The starting design is an antibody Fv modelled against an acyl carrier protein from an unclassified Nonomuraea.

Target sequence: MTDDQITDVLRGHCARVLGVSPAQIGPHTDLREELDADSLDFAELHAVVEDEWGTFADDRLQRVRTVADMAAVIRRHLTAVGG

Starting design: VH: EVQLVQSGAEVKKPGSSVKVSCKASGGSFRYYPINWVRQAPGQGLEWMGGILPALGLTNYAQKFQGRVTITADESTSTAYMELSSLRSEDTAVYFCARAGRETGRALAIWGQGTMVTVSS VL: QSVLTQPPSASGTPGLRVTISCSGSSSIIERSRVNWYQHLPGTAPKLLIHSNNERPSGVPDRFSGSKSGTSASLAISGLQSEDEADYYCAAEQRGSLDWVFGGGTKLTVL

The predicted pose of the binder on its target:
């Protein structure tokens, strides 16, 4: 998948979990500071990400707050898993 | 597919404790809260508490606060519920449950249940 | 006792429609995602409706949910004898680990 494809899918998931329009989410929107996501919202989102793209071995996904940064973590994960 | 498999039935005396295990397989563990729900004979479903494994974050129903401890071990993908100071009214089937794929937090996946009998 | 109130029983005729209500405060119902569970004795509960009105894969479309104000409803159309079971509404809020279950409704199919 391209970064754009991952970003589009991820934006949809973020919008659904947070109960906002996808239009409110840009690639650099800080989900915590700008959309009031908390630890439980991130956990729900991370669960959805793992369902879509597989289980992560580390906590890098937990450390990021934007769609762009999450997409980068996902792409690196897919490269490592798919080889 | 995700499965939850619980430990076997237990018979306990009043005043003792029970610890029920719930092993998850077939999917992500750490980001899905594991919830414990029981049903005593002739009673409805009763939420006891839950844990989010990634954060070790727990919450308990007020009725059980002080008697229930819920833990999780990410290395074995297993959650535990320990209920202390058992009484005869704690006789029940105890279930663990978690969300399914794209069901939000709704409890789509349930363990088979563990019968705990408290008798003298 | 329960923060969510359900009628203790309901009955319906095969082939027709039955509705089971779930009432609470507007602050609980409005702020929560309402779920519905079917429970047959001797089995684990089964999720019928999540997110107020959505069906998980494998649940027939004759089951539907709705939510407004202070109440939520489960409707079962084309009622079948195997629908005889206990039904529970439950609520969960974004940002909370808490769950609230209704007292349950025993549905009899006559």
């Amino acid at each position: 998948m391209t970064d754009d494809q991952i970003t589009d899918v991820l934006r949809g998931h973020c919008a659904r979990v947070l109960g906002v329009s996808p239009a409110q989410i840009g690639p650099h929107t800080d989900l915590r500071e700008e959309l009031d996501a908390d630890s439980l919202d991130f956990a729900e989102l991370h669960a959805v990400v793992e369902d879509e793209w597989g289980t992560f071995a580390d906590d890098r996904l937990q450390r990021v707050r934007t769609v762009a940064d999450m997409a980068a973590v996902i792409r690196r994960h897919l490269t490592a898993v798919g080889g | 597919e995700v499965q939850l498999v619980q430990s076997g039935a237990e018979v306990k005396k009043p005043g003792s404790s029970v610890k029920v295990s719930c092993k998850a397989s077939g999917g992500s563990f750490r980001y899905y809260p594991i919830n414990w729900v029981r049903q005593a004979p002739g009673q409805g479903l009763e939420w006891m508490g839950g844990i989010l494994p990634a954060l070790g974050l727990t919450n308990y129903a007020q009725k059980f606060q002080g008697r229930v401890t819920i833990t999780a071990d990410e290395s074995t993908s297993t959650a535990y519920m320990e209920l202390s100071s058992l009484r005869s009214e704690d006789t029940a089937v105890y279930f663990c449950a978690r969300a399914g794929r794209e069901t939000g937090r709704a409890l789509a996946i349930w363990g088979q249940g563990t019968m705990v009998t408290v008798s003298s | 006792q329960s923060v969510l109130t359900q009628p203790p029983s309901a009955s319906g005729t095969p082939g027709l429609r039955v509705t089971i209500s779930c009432s609470g405060s507007s602050s609980i119902i409005e702020r929560s995602r309402v779920n519905w569970y079917q429970h047959l004795p001797g089995t684990a509960p089964k999720l019928l409706i999540h997110s107020n009105n959505e069906r998980p894969s494998g649940v027939p479309d004759r089951f539907s949910g709705s939510k407004s104000g202070t109440s939520a409803s489960l409707a079962i159309s084309g009622l079948q004898s195997e629908d005889e079971a206990d039904y529970y509404c439950a609520a969960e809020q974004r940002g909370s680990l808490d769950w609230v279950f209704g007292g349950g409704t025993k549905l009899t199919v006559l």

The Fv sits on a largely helical, acidic surface. Heavy-chain Y31 lies across target A43, H46, A47, E50 and Q62, with heavy-chain Y32 and R101 beside target D51. Heavy-chain R105 and light-chain R33 form salt bridges to target E44, and light-chain R94 forms one to target D41. Leucines from both antibody chains cover target L40 and A43.

Residues are numbered sequentially along each chain, not by an antibody scheme. Each mutant is compared with the parent sequence, meaning the best design so far. All structures and changes in binding are computed predictions, unconfirmed by experiment.

Q: What happens when heavy-chain R105I is combined with light-chain R33Y?

A: The mutant underperforms badly in silico. Both arginines pair with target E44 in the parent sequence, and neither replacement is charged. Lost charge pairing is a plausible cause, but the mutant cannot be placed reliably, and neither mutation can be singled out.

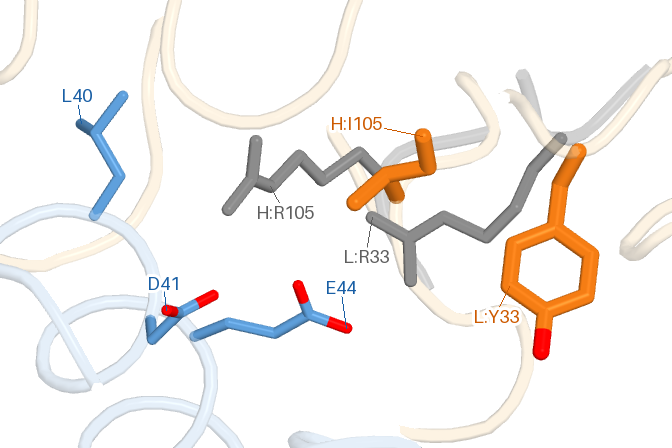
Light-chain R33Y and heavy-chain R105I are laid onto the parent pose, with old side chains gray, new ones orange, and target L40, D41 and E44 blue. Each close-up shows one of several predicted models, with close polar atoms joined by dashes; a bond that most other predictions lack is treated as absent in the text.

Q: How does heavy-chain E102S fare alongside light-chain R33G?

A: It performs about like the parent sequence. The serine removes a negative charge near target E52, while the glycine gives up a salt bridge to target E44. Heavy-chain R101 also gains a salt bridge to target D51. Either these effects offset each other, or light-chain R33 contributes little.

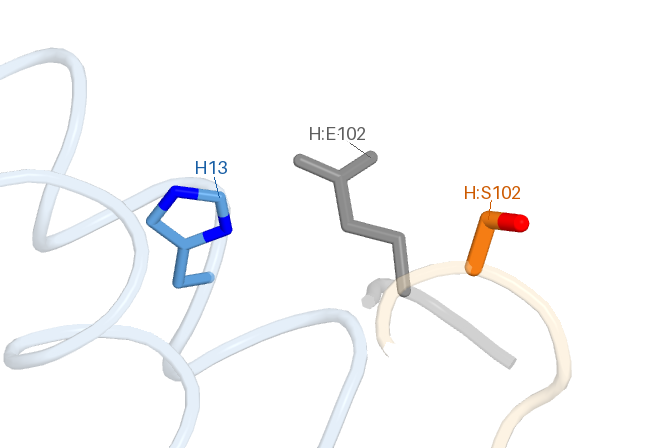
Heavy-chain E102S is shown with target H13.

Q: What do heavy-chain R101K and light-chain S96D do together?

A: The prediction is essentially unchanged. The lysine rests against target D51 as the arginine does, and the aspartate, like the serine, only grazes target L40. Heavy-chain E102 no longer sits close to target E52, and light-chain R94 loses touch with target L18, without evident net effect.

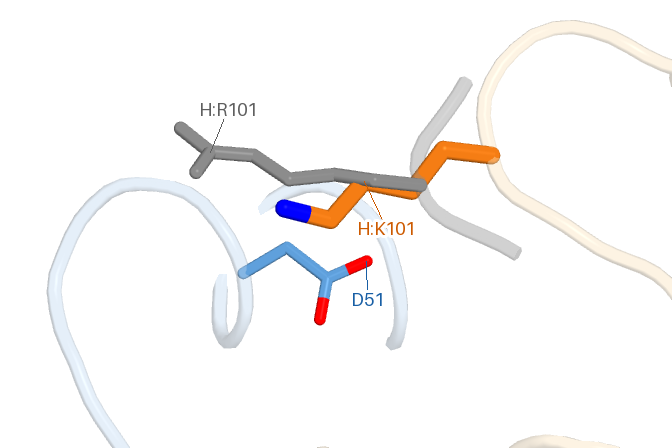
Heavy-chain R101K is shown with target D51.

Q: What is the effect of light-chain E54N?

A: The mutant is level with the parent sequence in silico. Neither side chain at this CDR-L2 position holds a contact with the target. A hydrogen bond appears between light-chain R94 and the backbone of target L35, but brings no apparent advantage.

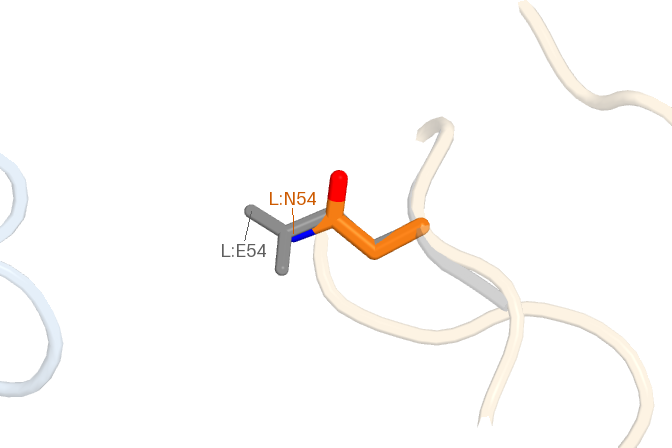
Light-chain E54N is shown with the parent antibody laid onto the mutant's pose.

Q: How does heavy-chain R30Y compare?

A: It roughly matches the parent sequence. The arginine only brushes target Q62, and the tyrosine finds no lasting partner. Heavy-chain Y31 gains a hydrogen bond to target H46 and heavy-chain L55 meets target S39, so added contacts need not improve a prediction.

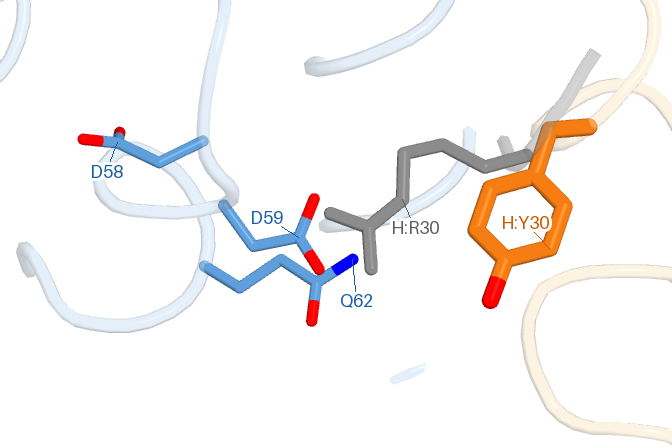
Heavy-chain R30Y is shown with target D58, D59 and Q62.

Q: What follows from light-chain R94I?

A: This mutant underperforms in silico. The CDR-L3 arginine lies against target L18 and pairs with target D41. Isoleucine offers a nonpolar surface but no charge, so the missing salt bridge is a likely cause, although the mutant's pose is too uncertain to inspect.

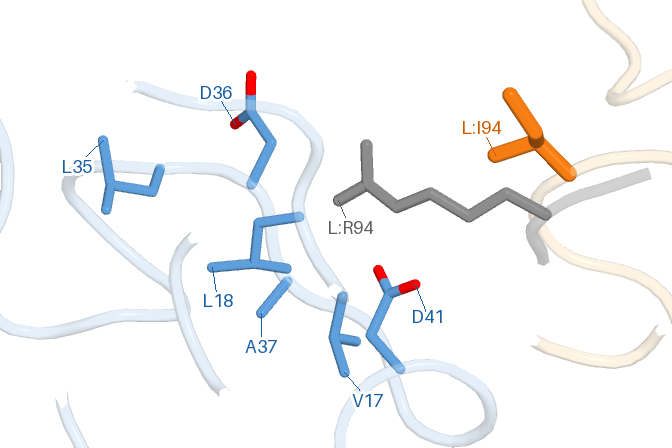
Light-chain R94I is shown with target V17, L18, L35, D36, A37 and D41.

Q: What comes of pairing heavy-chain Y31R with light-chain E30D?

A: In silico, the pair underperforms by a wide margin. The tyrosine spreads over the target helix from A43 to E50 and hydrogen-bonds to target Q62, whereas light-chain E30 has no stable contact. Replacing a broad ring with a flexible, charged side chain is therefore the likelier problem, but no dependable pose is available to check this.

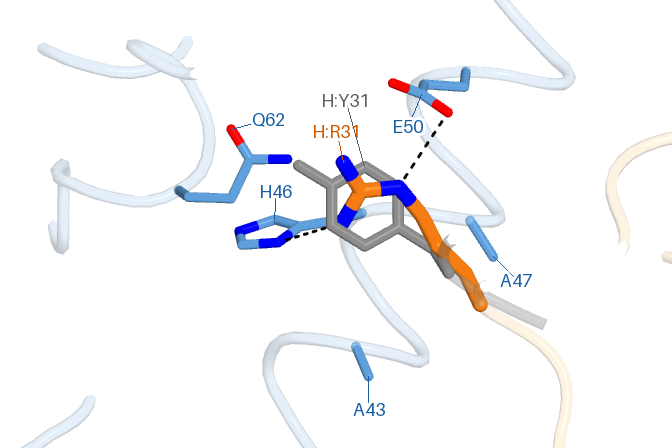
Heavy-chain Y31R is shown with target A43, H46, A47, E50 and Q62.

Q: How does light-chain R94K fare?

A: It is on a par with the parent sequence, which is still the starting design. Lysine loses the contact with target L18 but keeps the salt bridge to target D41 and hydrogen-bonds to the backbone of target D36. Set beside the isoleucine result, this suggests that positive charge matters more here than arginine's exact shape.

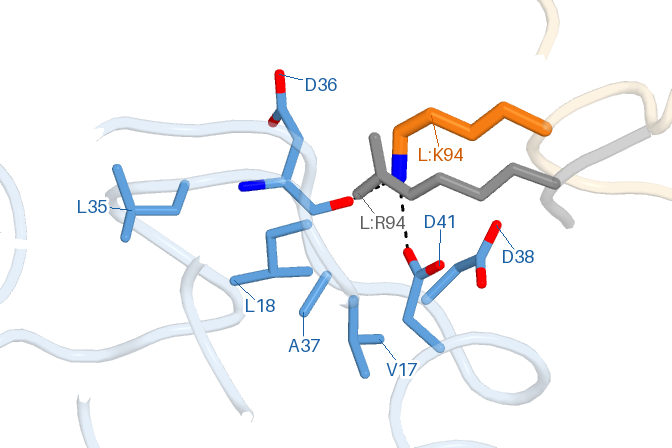
Light-chain R94K is shown with target residues including L18, D36 and D41.

Q: What is the effect of heavy-chain Y32R?

A: The mutant outperforms the parent sequence in silico, and Y32R is carried forward. In CDR-H1, the tyrosine touches target A47 and hydrogen-bonds to target D51. Arginine keeps the A47 contact, adds a hydrogen bond to its backbone and forms a salt bridge with D51, probably a better match for that carboxylate. Nearby, heavy-chain R30 and Y31 engage target D59, while Y31 gives up its contact with target E50 and its hydrogen bond to target Q62.

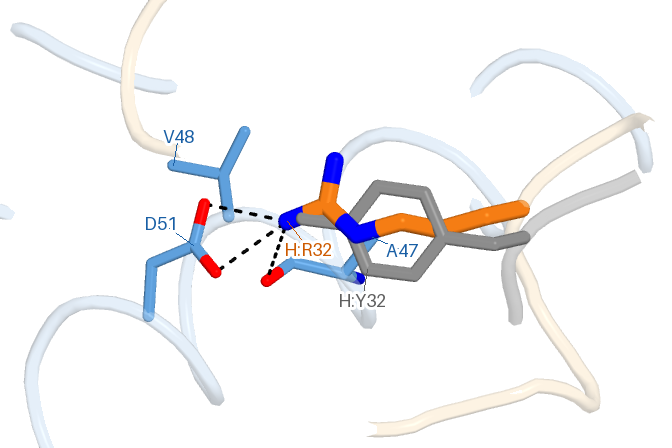
Heavy-chain Y32R is shown with target A47, V48 and D51.

Q: What does light-chain E54N do in this new parent sequence?

A: Again it makes no appreciable difference in silico. The position stays off the interface with either residue, consistent with its charge mattering little.

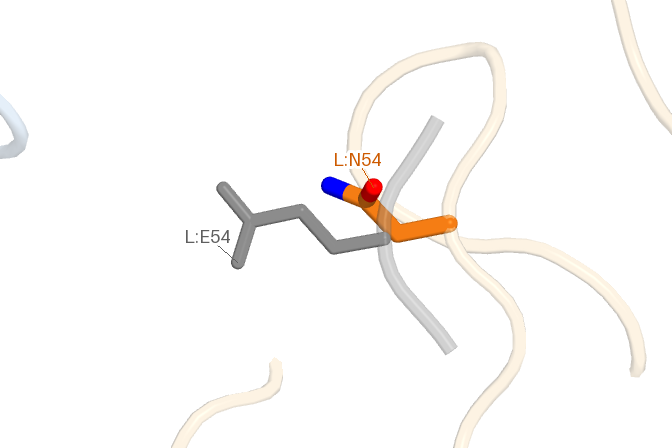
Light-chain E54N is shown, with no target residue near enough to draw.

Q: How does light-chain E30D fare as a single mutation?

A: The prediction holds steady. Shortening this acidic CDR-L1 side chain leaves it without a target partner, as before. That points to heavy-chain Y31R as the cause of the earlier pair's decline, though the parent sequence has since changed.

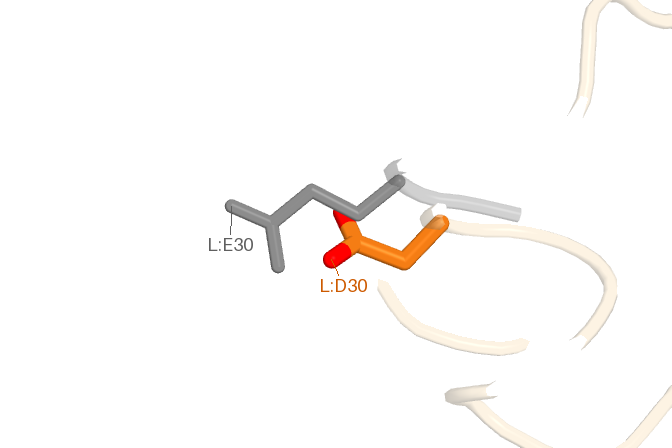
Light-chain E30D is shown, with no target residue near enough to draw.

Q: What happens with heavy-chain R101L?

A: Mutant and parent sequence come out about even. The CDR-H3 arginine leans on target D51 and hydrogen-bonds to its backbone, while leucine keeps only the close contact. With lysine also tolerated earlier, neither that bond nor a particular side chain seems essential here.

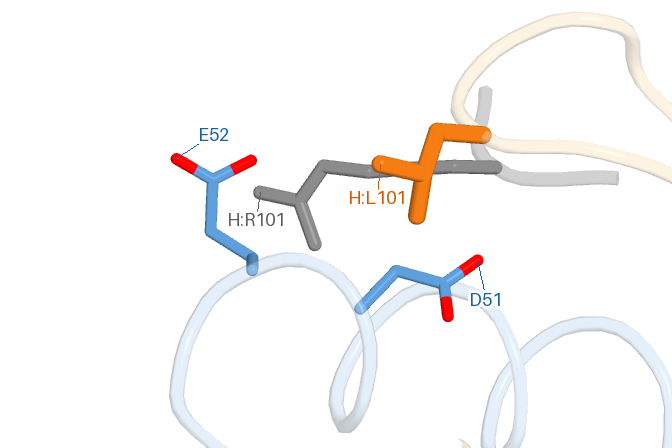
Heavy-chain R101L is shown with target D51 and E52.

Q: What do heavy-chain P53V and A106G do together?

A: The pair outperforms the parent sequence in silico, and both mutations are kept. Neither position, in CDR-H2 and CDR-H3 respectively, steadily touches the target before or after. Heavy-chain L55 takes over from heavy-chain L57 against target L40, and heavy-chain R30 and Y31 lose their bonds to target D59. Removing a proline and adding a glycine may let the loops settle differently, but the contacts neither explain the gain nor assign it to one mutation.

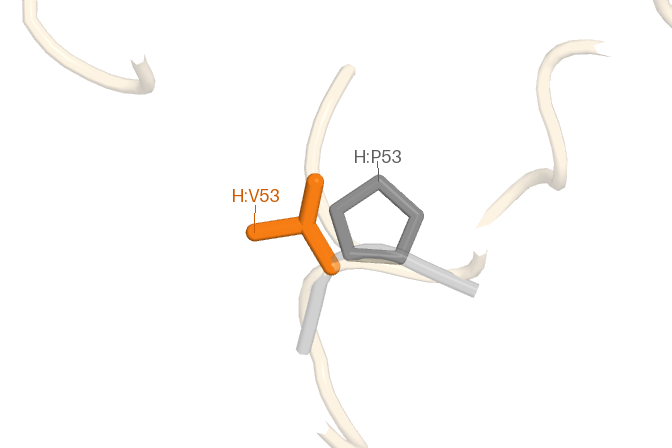
Heavy-chain P53V is shown, with no target residue near enough to draw.

Q: How does the reversion heavy-chain R32Y compare?

A: It underperforms in silico, so arginine stays. Tyrosine touches target A47 and D51 but offers a neutral hydrogen bond in place of the salt bridge, and heavy-chain L52 loses contact with target A43. The result supports a preference for positive charge opposite target D51.

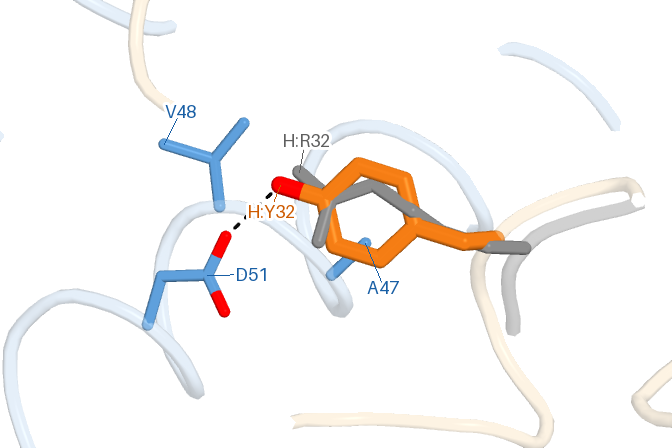
Heavy-chain R32Y is shown with target A47, V48 and D51.

Q: What follows from heavy-chain R32F?

A: The mutant underperforms the parent sequence heavily in silico. The ring still meets target A47 and D51, but supplies neither a salt bridge nor a hydrogen bond. New contacts from heavy-chain S28 to target E50 and light-chain R33 to the backbone of target V17 do not compensate. The series suggests that target D51 is best served by a charge, less well by a hydroxyl, and poorly by a bare ring.

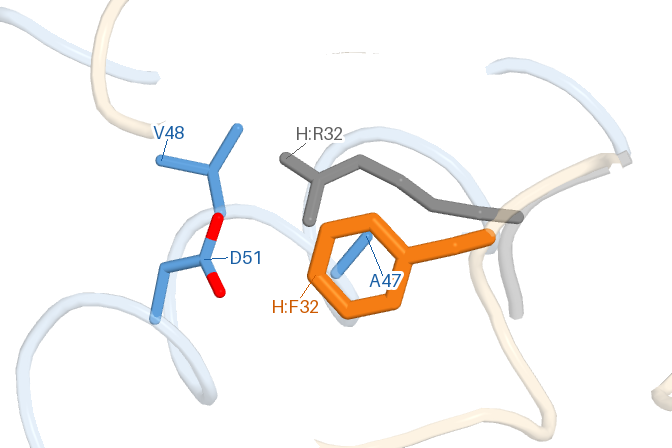
Heavy-chain R32F is shown with target A47, V48 and D51.

Q: What happens when heavy-chain Y31N is combined with light-chain L97F?

A: This combination greatly underperforms in silico. The smaller asparagine retains target H46 and A47 but loses A43 and Q62, while phenylalanine only skims target L40, where leucine sits closely. Heavy-chain L52 also loses target A43, and light-chain R94 loses target L18. Poorer surface fit probably explains the decline, though either mutation could be responsible.

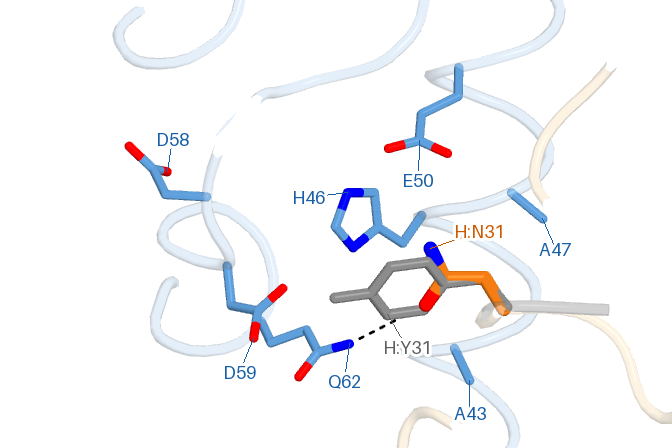
Heavy-chain Y31N is shown with target residues including A43, H46, A47 and Q62.

The best design overall carries heavy-chain Y32R, P53V and A106G, with the light chain unchanged. It far outperforms the starting design in silico, and its interface is predicted with moderate confidence.

Final design: VH: EVQLVQSGAEVKKPGSSVKVSCKASGGSFRYRPINWVRQAPGQGLEWMGGILVALGLTNYAQKFQGRVTITADESTSTAYMELSSLRSEDTAVYFCARAGRETGRGLAIWGQGTMVTVSS VL: QSVLTQPPSASGTPGLRVTISCSGSSSIIERSRVNWYQHLPGTAPKLLIHSNNERPSGVPDRFSGSKSGTSASLAISGLQSEDEADYYCAAEQRGSLDWVFGGGTKLTVL

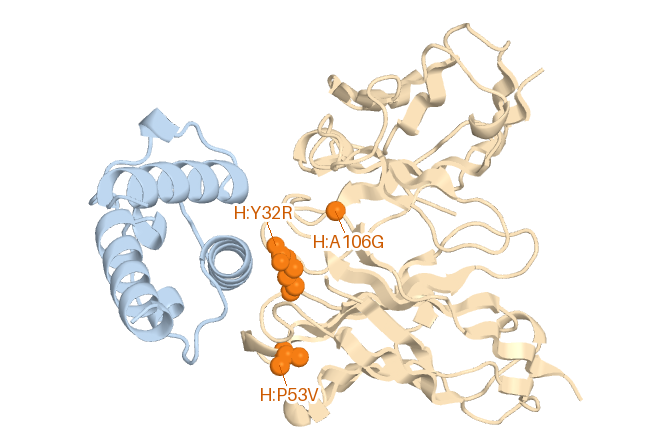
The final complex shows the target in pale blue and the antibody in pale orange, with side chains that differ from the start as orange spheres.

For this target, the predictions favor well-placed positive charges around a closely fitted nonpolar patch. The clearest preferences are arginine at heavy-chain 32, facing target D51, and arginine or lysine at light-chain 94, facing target D41. Heavy-chain R105 beside target E44 appears worth keeping, although it is never changed alone and makes contact without a salt bridge in the final model. Charge seems dispensable at heavy-chain 30 and 101.

Between these charged sites, the models favor a broad tyrosine at heavy-chain 31 over target A43, H46, A47 and Q62, with leucines at heavy-chain 52 and 55 and light-chain 97 covering target A43 and L40. That evidence comes from contacts and paired mutations. Valine at heavy-chain 53 and glycine at heavy-chain 106 are favored together, perhaps through loop shape. The predictions argue against uncharged replacements at heavy-chain 32 or light-chain 94, removing both arginines near target E44, and thinning the cover over target L40 and A43.